Scientist: How does a binder grip a site that mixes exposed aromatic rings and histidines with charges of both signs? That is the problem posed by this DinB-like domain-containing protein from the Bacteroidota/Chlorobiota group.

The target is: MTKSEIPVMPKFFDRYINLAGNDWLLLDALTQGASFEDLIPAQTLERLGDLRYAPGKWTVKDILQHIIDTERIMSYRAMRLSRNDQTPLPGFDEEKFGEMAMGSRRTIPDLYDEYTAVRKSNIALFSSFDEEMLLRTGTCSDQKISVLALGFVLVGHATHHVNVINERYLPLLA

The starting minibinder, 77 residues long, is: SREDMIPVRVDGDVYYAKDYEEAFKILKDIARELGAEKLASDIEDFYDVKGMDNPLEGIAKMAEKIKEEIEYQELNQ

A model of the two together, with the target as the first chain:
Amino acid sequence: MTKSEIPVMPKFFDRYINLAGNDWLLLDALTQGASFEDLIPAQTLERLGDLRYAPGKWTVKDILQHIIDTERIMSYRAMRLSRNDQTPLPGFDEEKFGEMAMGSRRTIPDLYDEYTAVRKSNIALFSSFDEEMLLRTGTCSDQKISVLALGFVLVGHATHHVNVINERYLPLLA
Amino acid sequence: SREDMIPVRVDGDVYYAKDYEEAFKILKDIARELGAEKLASDIEDFYDVKGMDNPLEGIAKMAEKIKEEIEYQELNQ
Repeated sequence: MTKSEIPVMPKFFDRYINLAGNDWLLLDALTQGASFEDLIPAQTLERLGDLRYAPGKWTVKDILQHIIDTERIMSYRAMRLSRNDQTPLPGFDEEKFGEMAMGSRRTIPDLYDEYTAVRKSNIALFSSFDEEMLLRTGTCSDQKISVLALGFVLVGHATHHVNVINERYLPLLA
Repeated sequence: SREDMIPVRVDGDVYYAKDYEEAFKILKDIARELGAEKLASDIEDFYDVKGMDNPLEGIAKMAEKIKEEIEYQELNQ
């Protein structure tokens, strides 16, 4: 299914969904993003090290940790909604999660391995959904969203942060 | 209409934004007008980099930081 088949567009998460191509099939897009090495080479993140684009901002390790955390949370939401669970699901504080995760103390290989493992799990999860399950909706962080939309949020959120690294962090290596 | 807009409430003032991008721009611009450049940078980073699971809570959090800055400046004058 493509993003044009999303039954209700979320008002804030649409900014991530809009980064996905109009003709992308969800499972193909998730699979194409399965290797973080193909998005940004590990050597690039090693060269960036502990650099921050301004005081108090995240390191690239913090960003990758955040991508992994977000992927787990969005896939958890997708799994619950796919089971037609109508329990309103809470939001999370990304800034506090970034602070408390201490991602900057981890190694780049460990973070890349975890990203790969989490994405592989999510490809399996989304592959298990039929069209009816993908169109199911629920409430996440006070916003109505479908399982299909959560899938494209995963794709676009990772793309968004790759764009942030390329635009704000890579120039630091000049 | 205003019922489709996002209210941005800062220190007793209300601004209306068409979307969340404009809402955080309003907050950033207010911080810059106060001369609080670090706060303006933090608001931009909060929107652009950290992401937000609940953007209305994000607006309220940044508005509170602006209110604290206003109070700080008033106490130091």

Colleague: It has to cover greasy surface while giving polar groups partners in place of water. This one mainly uses its second helix and the following loop. All structures and binding outcomes here are computed, not measured. Each round makes substitutions in the parent, the best binder so far.

Scientist: True or false: Asp42Pro with Asp53Tyr would cost the binder some predicted binding.

Colleague: True, the predicted loss is large. In the parent, helix residue Asp42 forms a salt bridge with target Lys57. Loop residue Asp53 pairs with target Arg77 and hydrogen-bonds to target Phe92, Glu94 and Ser141. The variant cannot be placed reliably. Proline may distort the helix, and tyrosine lacks aspartate's charge; either could be responsible.

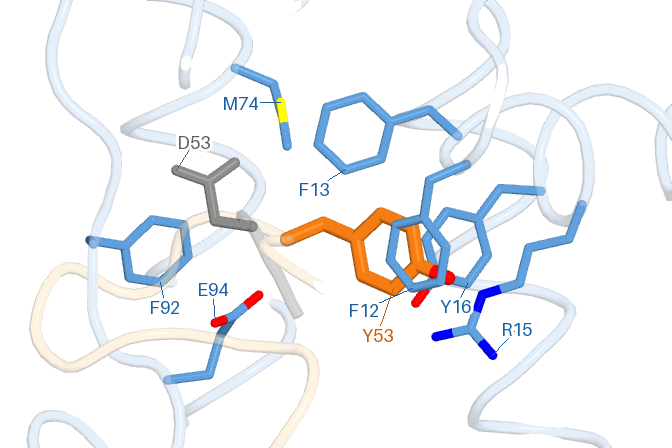
Asp53Tyr overlaid on the parent's pose, with the old side chain gray, the new one orange, and target residues including Phe92 and Glu94 blue. In every panel, a dashed line is a polar contact in that particular model; a bond that most other predictions lack is treated as absent in the text.

Scientist: Does Ser41Lys with Pro55Glu bring stronger predicted binding than the parent's?

Colleague: No, modelled binding weakens sharply. Binder Ser41 hydrogen-bonds to target Lys57, and Pro55, in the third helix, rests against target Phe12. No dependable pose emerges, perhaps because lysine meets a like charge and glutamate meets a greasy ring.

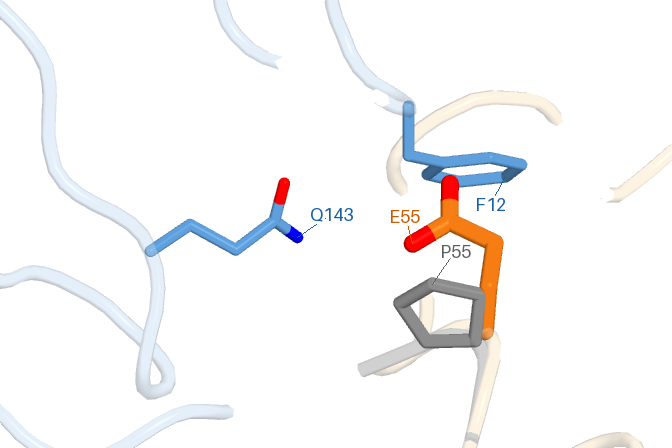
Pro55Glu overlaid on the parent's pose, with target Phe12 and Gln143.

Scientist: Quick question: do Phe46Ala and Gly51Ser improve predicted binding?

Colleague: No, the variant is predicted to bind worse. Alanine gives up the helix's contact between binder Phe46 and target Glu95, while the loop serine, like glycine, only grazes the target. Lost packing is plausible, but neither substitution is isolated.

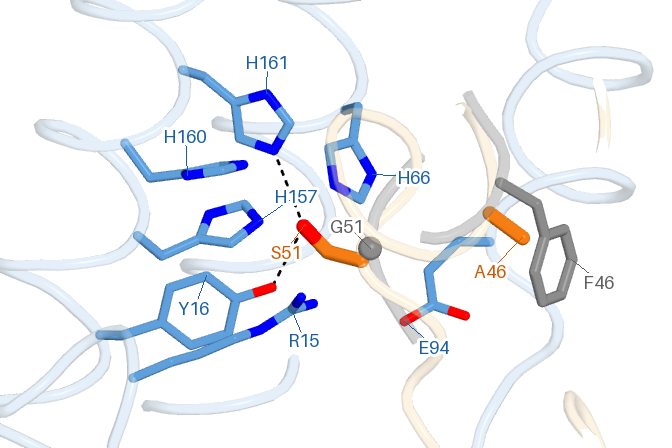
Gly51Ser and Phe46Ala, with target Tyr16, His66, Glu94, His157 and His161.

Scientist: Suppose Asp53Leu and Asn54Lys go into the loop. What happens?

Colleague: Binding is expected to weaken greatly. The side chains that paired with target Arg77 and hydrogen-bonded to target Asp142 are both gone, and the binder's placement becomes uncertain. Leucine presumably cannot sustain aspartate's polar network.

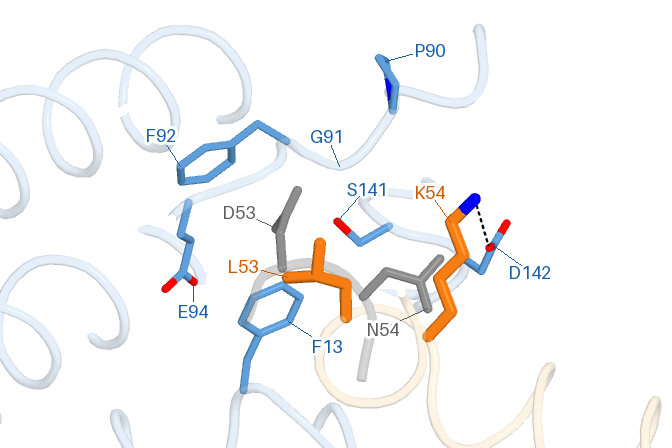
Asp53Leu and Asn54Lys, with target Phe92, Glu94, Ser141 and Asp142.

Scientist: Does the variant with Phe46Tyr and Asn54Arg lose or gain predicted affinity?

Colleague: It gains predicted affinity and becomes the parent. Binder Tyr46 lies against target Glu95, as phenylalanine did. Arg54 trades the hydrogen bond to target Asp142 for a salt bridge with target Asp93, also stretching along target Gly91 and Phe92. A long cation seems to suit this acidic loop, although tyrosine may contribute too.

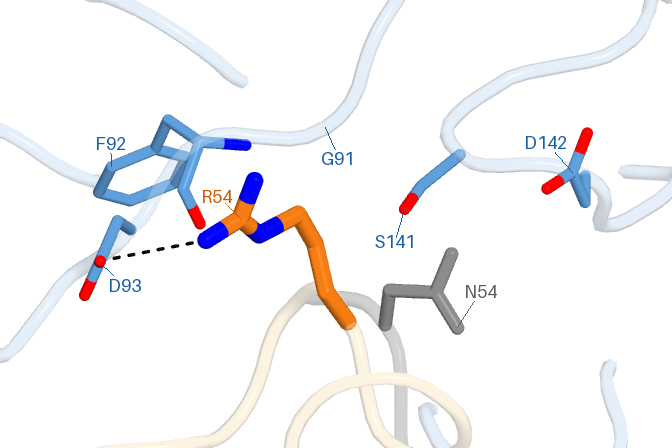
Asn54Arg, with target Gly91, Phe92, Asp93 and Asp142.

Scientist: Is Met52Phe with Arg54Asn a gain or a loss, in your view?

Colleague: Seemingly a large loss, going by the prediction. Binder Met52's backbone hydrogen bond to target Glu94 disappears, and phenylalanine makes only glancing contact. Asn54 recovers target Asp142 but surrenders the Asp93 salt bridge. A rigid ring may fit this part of the loop poorly.

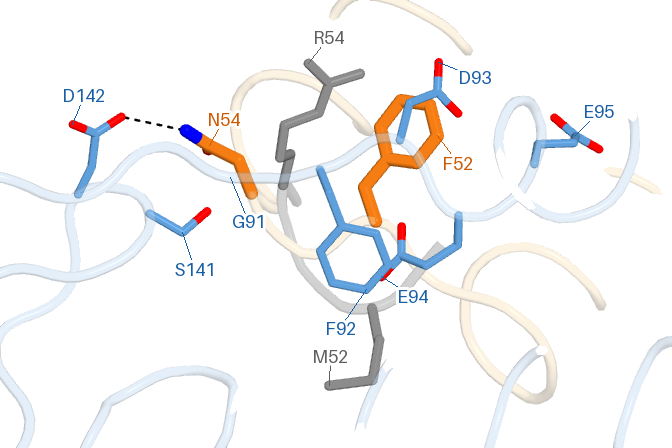
Met52Phe and Arg54Asn, with target Asp93, Glu94 and Asp142.

Scientist: True or false: Asp45Thr would cost some predicted binding.

Colleague: True, computed binding falls steeply. From the second helix, Asp45 hydrogen-bonds to target Tyr53 and lies against target Lys57. Threonine alone leaves no trustworthy pose, suggesting that a neutral, branched side chain cannot replace the carboxylate's reach and charge.

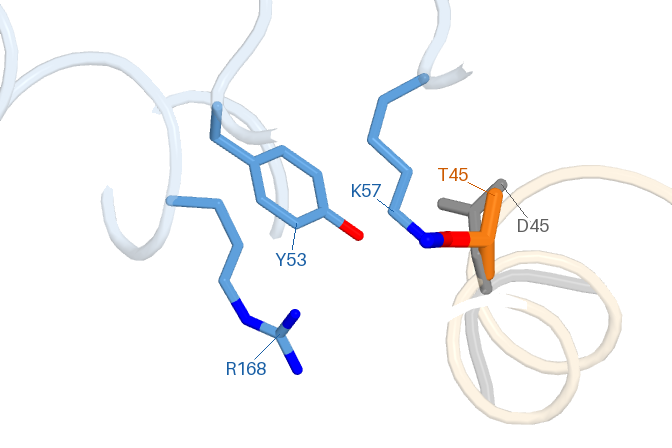
Asp45Thr, with target Tyr53, Lys57 and Arg168.

Scientist: Do Tyr46Trp and Lys61Gln strengthen predicted binding?

Colleague: No, it is predicted to weaken. Both original residues engage target Glu95, Tyr46 by packing and Lys61 by a salt bridge from the third helix. Tryptophan, despite its size, only brushes that glutamate, and glutamine holds no lasting contact.

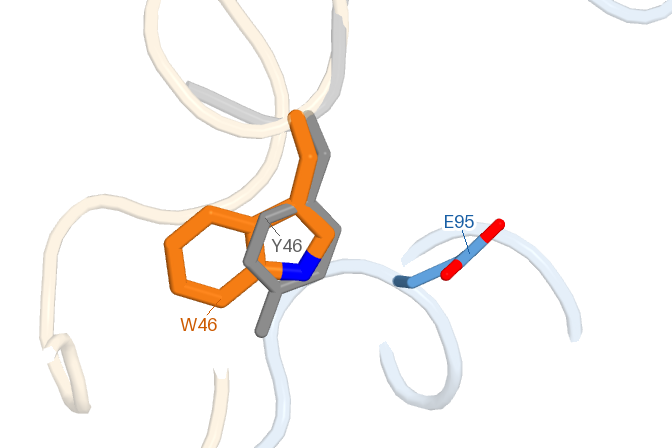
Tyr46Trp, with target Glu95.

Scientist: Do Tyr47Glu and Asp53Lys make the modelled binding better?

Colleague: No, it is modelled as far worse. The parent's helical Tyr47 covers target Phe12 and Arg15, which glutamate would probably do poorly. Lys53 would bring a positive charge toward target Arg77. Both explanations are tentative, since the variant has no reliable pose.

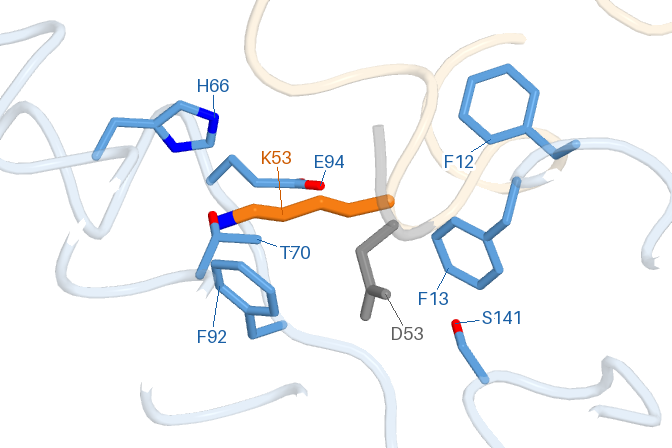
Asp53Lys overlaid on the parent's pose, with target Phe92, Glu94 and Ser141.

Scientist: Suppose Lys61Asn is introduced alone. What then?

Colleague: Little change in binding is predicted, and the parent stays. The salt bridge to target Glu95 vanishes, so it seems dispensable. That points toward Trp46 in the earlier pair, though glutamine and asparagine need not behave alike.

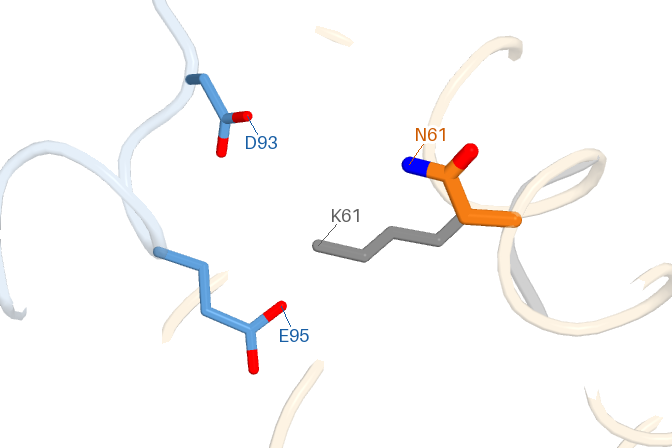
Lys61Asn, with target Asp93 and Glu95.

Scientist: With Arg54Pro and Glu74Lys, is predicted affinity lost or gained?

Colleague: Much predicted affinity is lost. Proline only skims the target loop, forfeiting arginine's packing and its salt bridge to target Asp93. Binder position 74, in the third helix, has no stable target contact either way, so proline is the likelier cause.

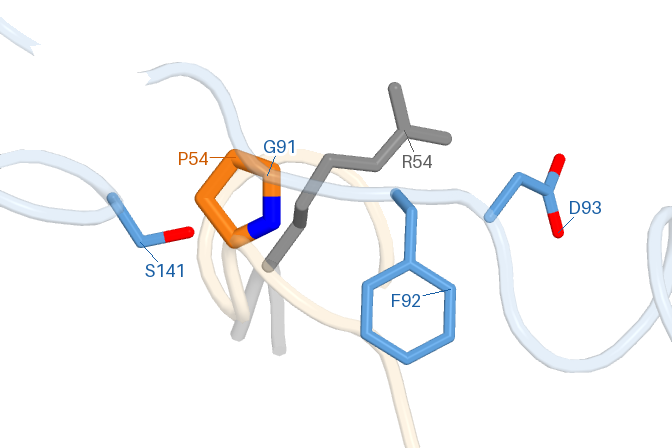
Arg54Pro, with target Gly91, Phe92, Asp93 and Ser141.

Scientist: Would you call Asp4Phe with Met52Asn a gain or a loss?

Colleague: Apparently a large loss in computed binding. In the parent, loop residue Asp4 scarcely reaches target Lys11, and Met52 bonds to target Glu94 through its backbone, which asparagine could also do. With no dependable pose, the contacts leave this unexplained.

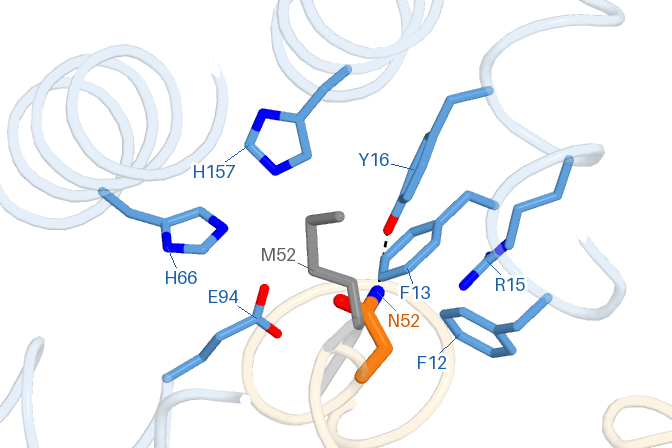
Met52Asn, with target Phe12, Tyr16, Glu94 and His157.

Scientist: True or false: Arg9Glu with Arg54Ala would reduce predicted binding.

Colleague: True, predicted binding drops. Binder position 9, on the first strand, has no persistent target contact before or after. Alanine cannot reach target Asp93, which again suggests that arginine's length and charge matter.

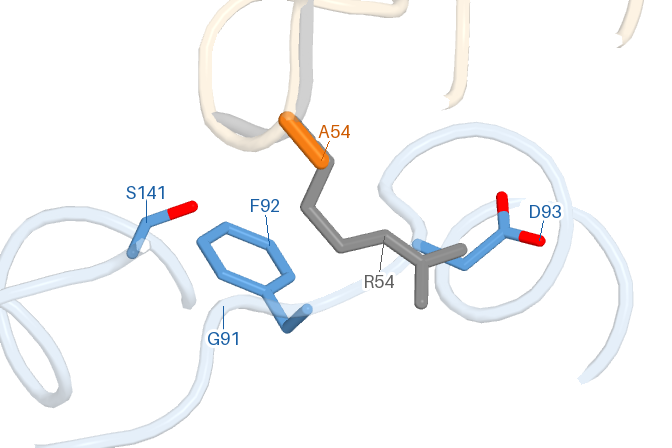
Arg54Ala, with target Gly91, Phe92, Asp93 and Ser141.

Scientist: Does Tyr46Leu bring stronger predicted binding?

Colleague: Yes, stronger binding is predicted, and this becomes the parent. Leucine touches target Glu95 more lightly than tyrosine, but the backbones of binder Val49 and Lys50 gain hydrogen bonds to target His161 and His66, respectively, while Lys50 loses one to target Gly56. The smaller side chain may let the helix settle differently.

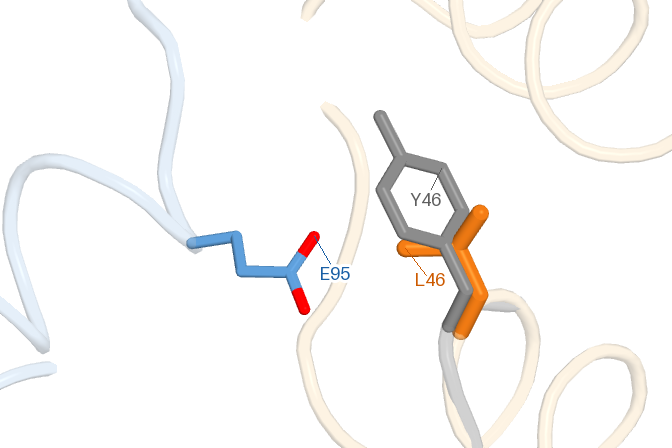
Tyr46Leu, with target Glu95.

Scientist: Quick question: do Gly51Leu and Met52Ala improve predicted binding?

Colleague: Yes, predicted binding goes up, and both are kept. Where glycine hardly made contact, Leu51 sits against target Phe12 and its backbone hydrogen-bonds to target Tyr16. Ala52 gives up methionine's contact with that phenylalanine, keeps the backbone bond to target Glu94 and meets target His157. Moving the hydrophobic bulk one residue along may improve the fit, but neither substitution can take sole credit.

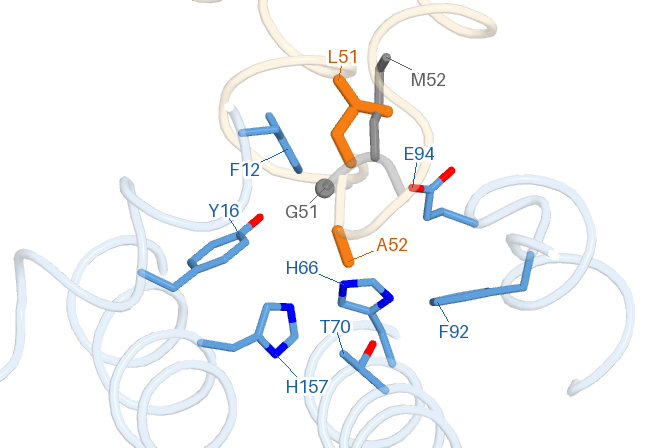
Met52Ala and Gly51Leu, with target Phe12, Tyr16, Glu94 and His157.

Scientist: Which design is best overall?

Colleague: That one, carrying Phe46Leu, Gly51Leu, Met52Ala and Asn54Arg. It is predicted to bind far better than the start, with a confidently modelled interface.

Its sequence is: SREDMIPVRVDGDVYYAKDYEEAFKILKDIARELGAEKLASDIEDLYDVKLADRPLEGIAKMAEKIKEEIEYQELNQ

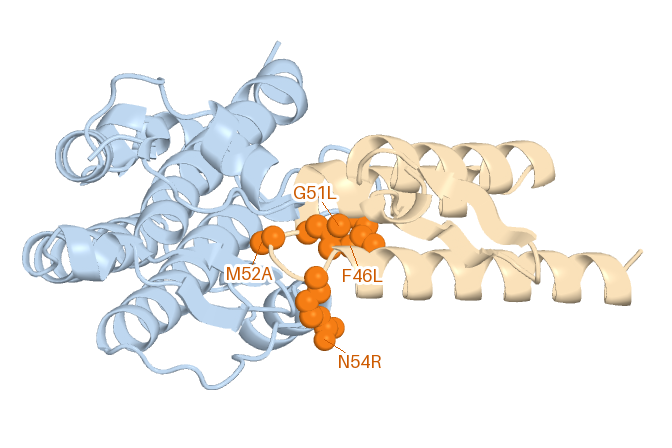
The final complex, with the target pale blue, the binder pale orange and side chains that differ from the start as orange spheres.

Scientist: So what does this target want from a binder?

Colleague: The predictions favor aspartate at binder position 45, facing target Tyr53 and Lys57, aspartate at 53 for target Arg77, and arginine at 54 for target Asp93. They also favor leucine at binder position 46, and leucine at 51, covering target Phe12, beside alanine at 52. Of these, only positions 45 and 46 are supported by single substitutions; the rest are inferred from pairs. Binder Lys61 appears replaceable.

The predictions argue against removing those aspartates, shortening Arg54, or placing tryptophan at 46 or phenylalanine at 52. More tentatively, they discourage proline within the second helix and new charges at binder positions 41, 47 and 55.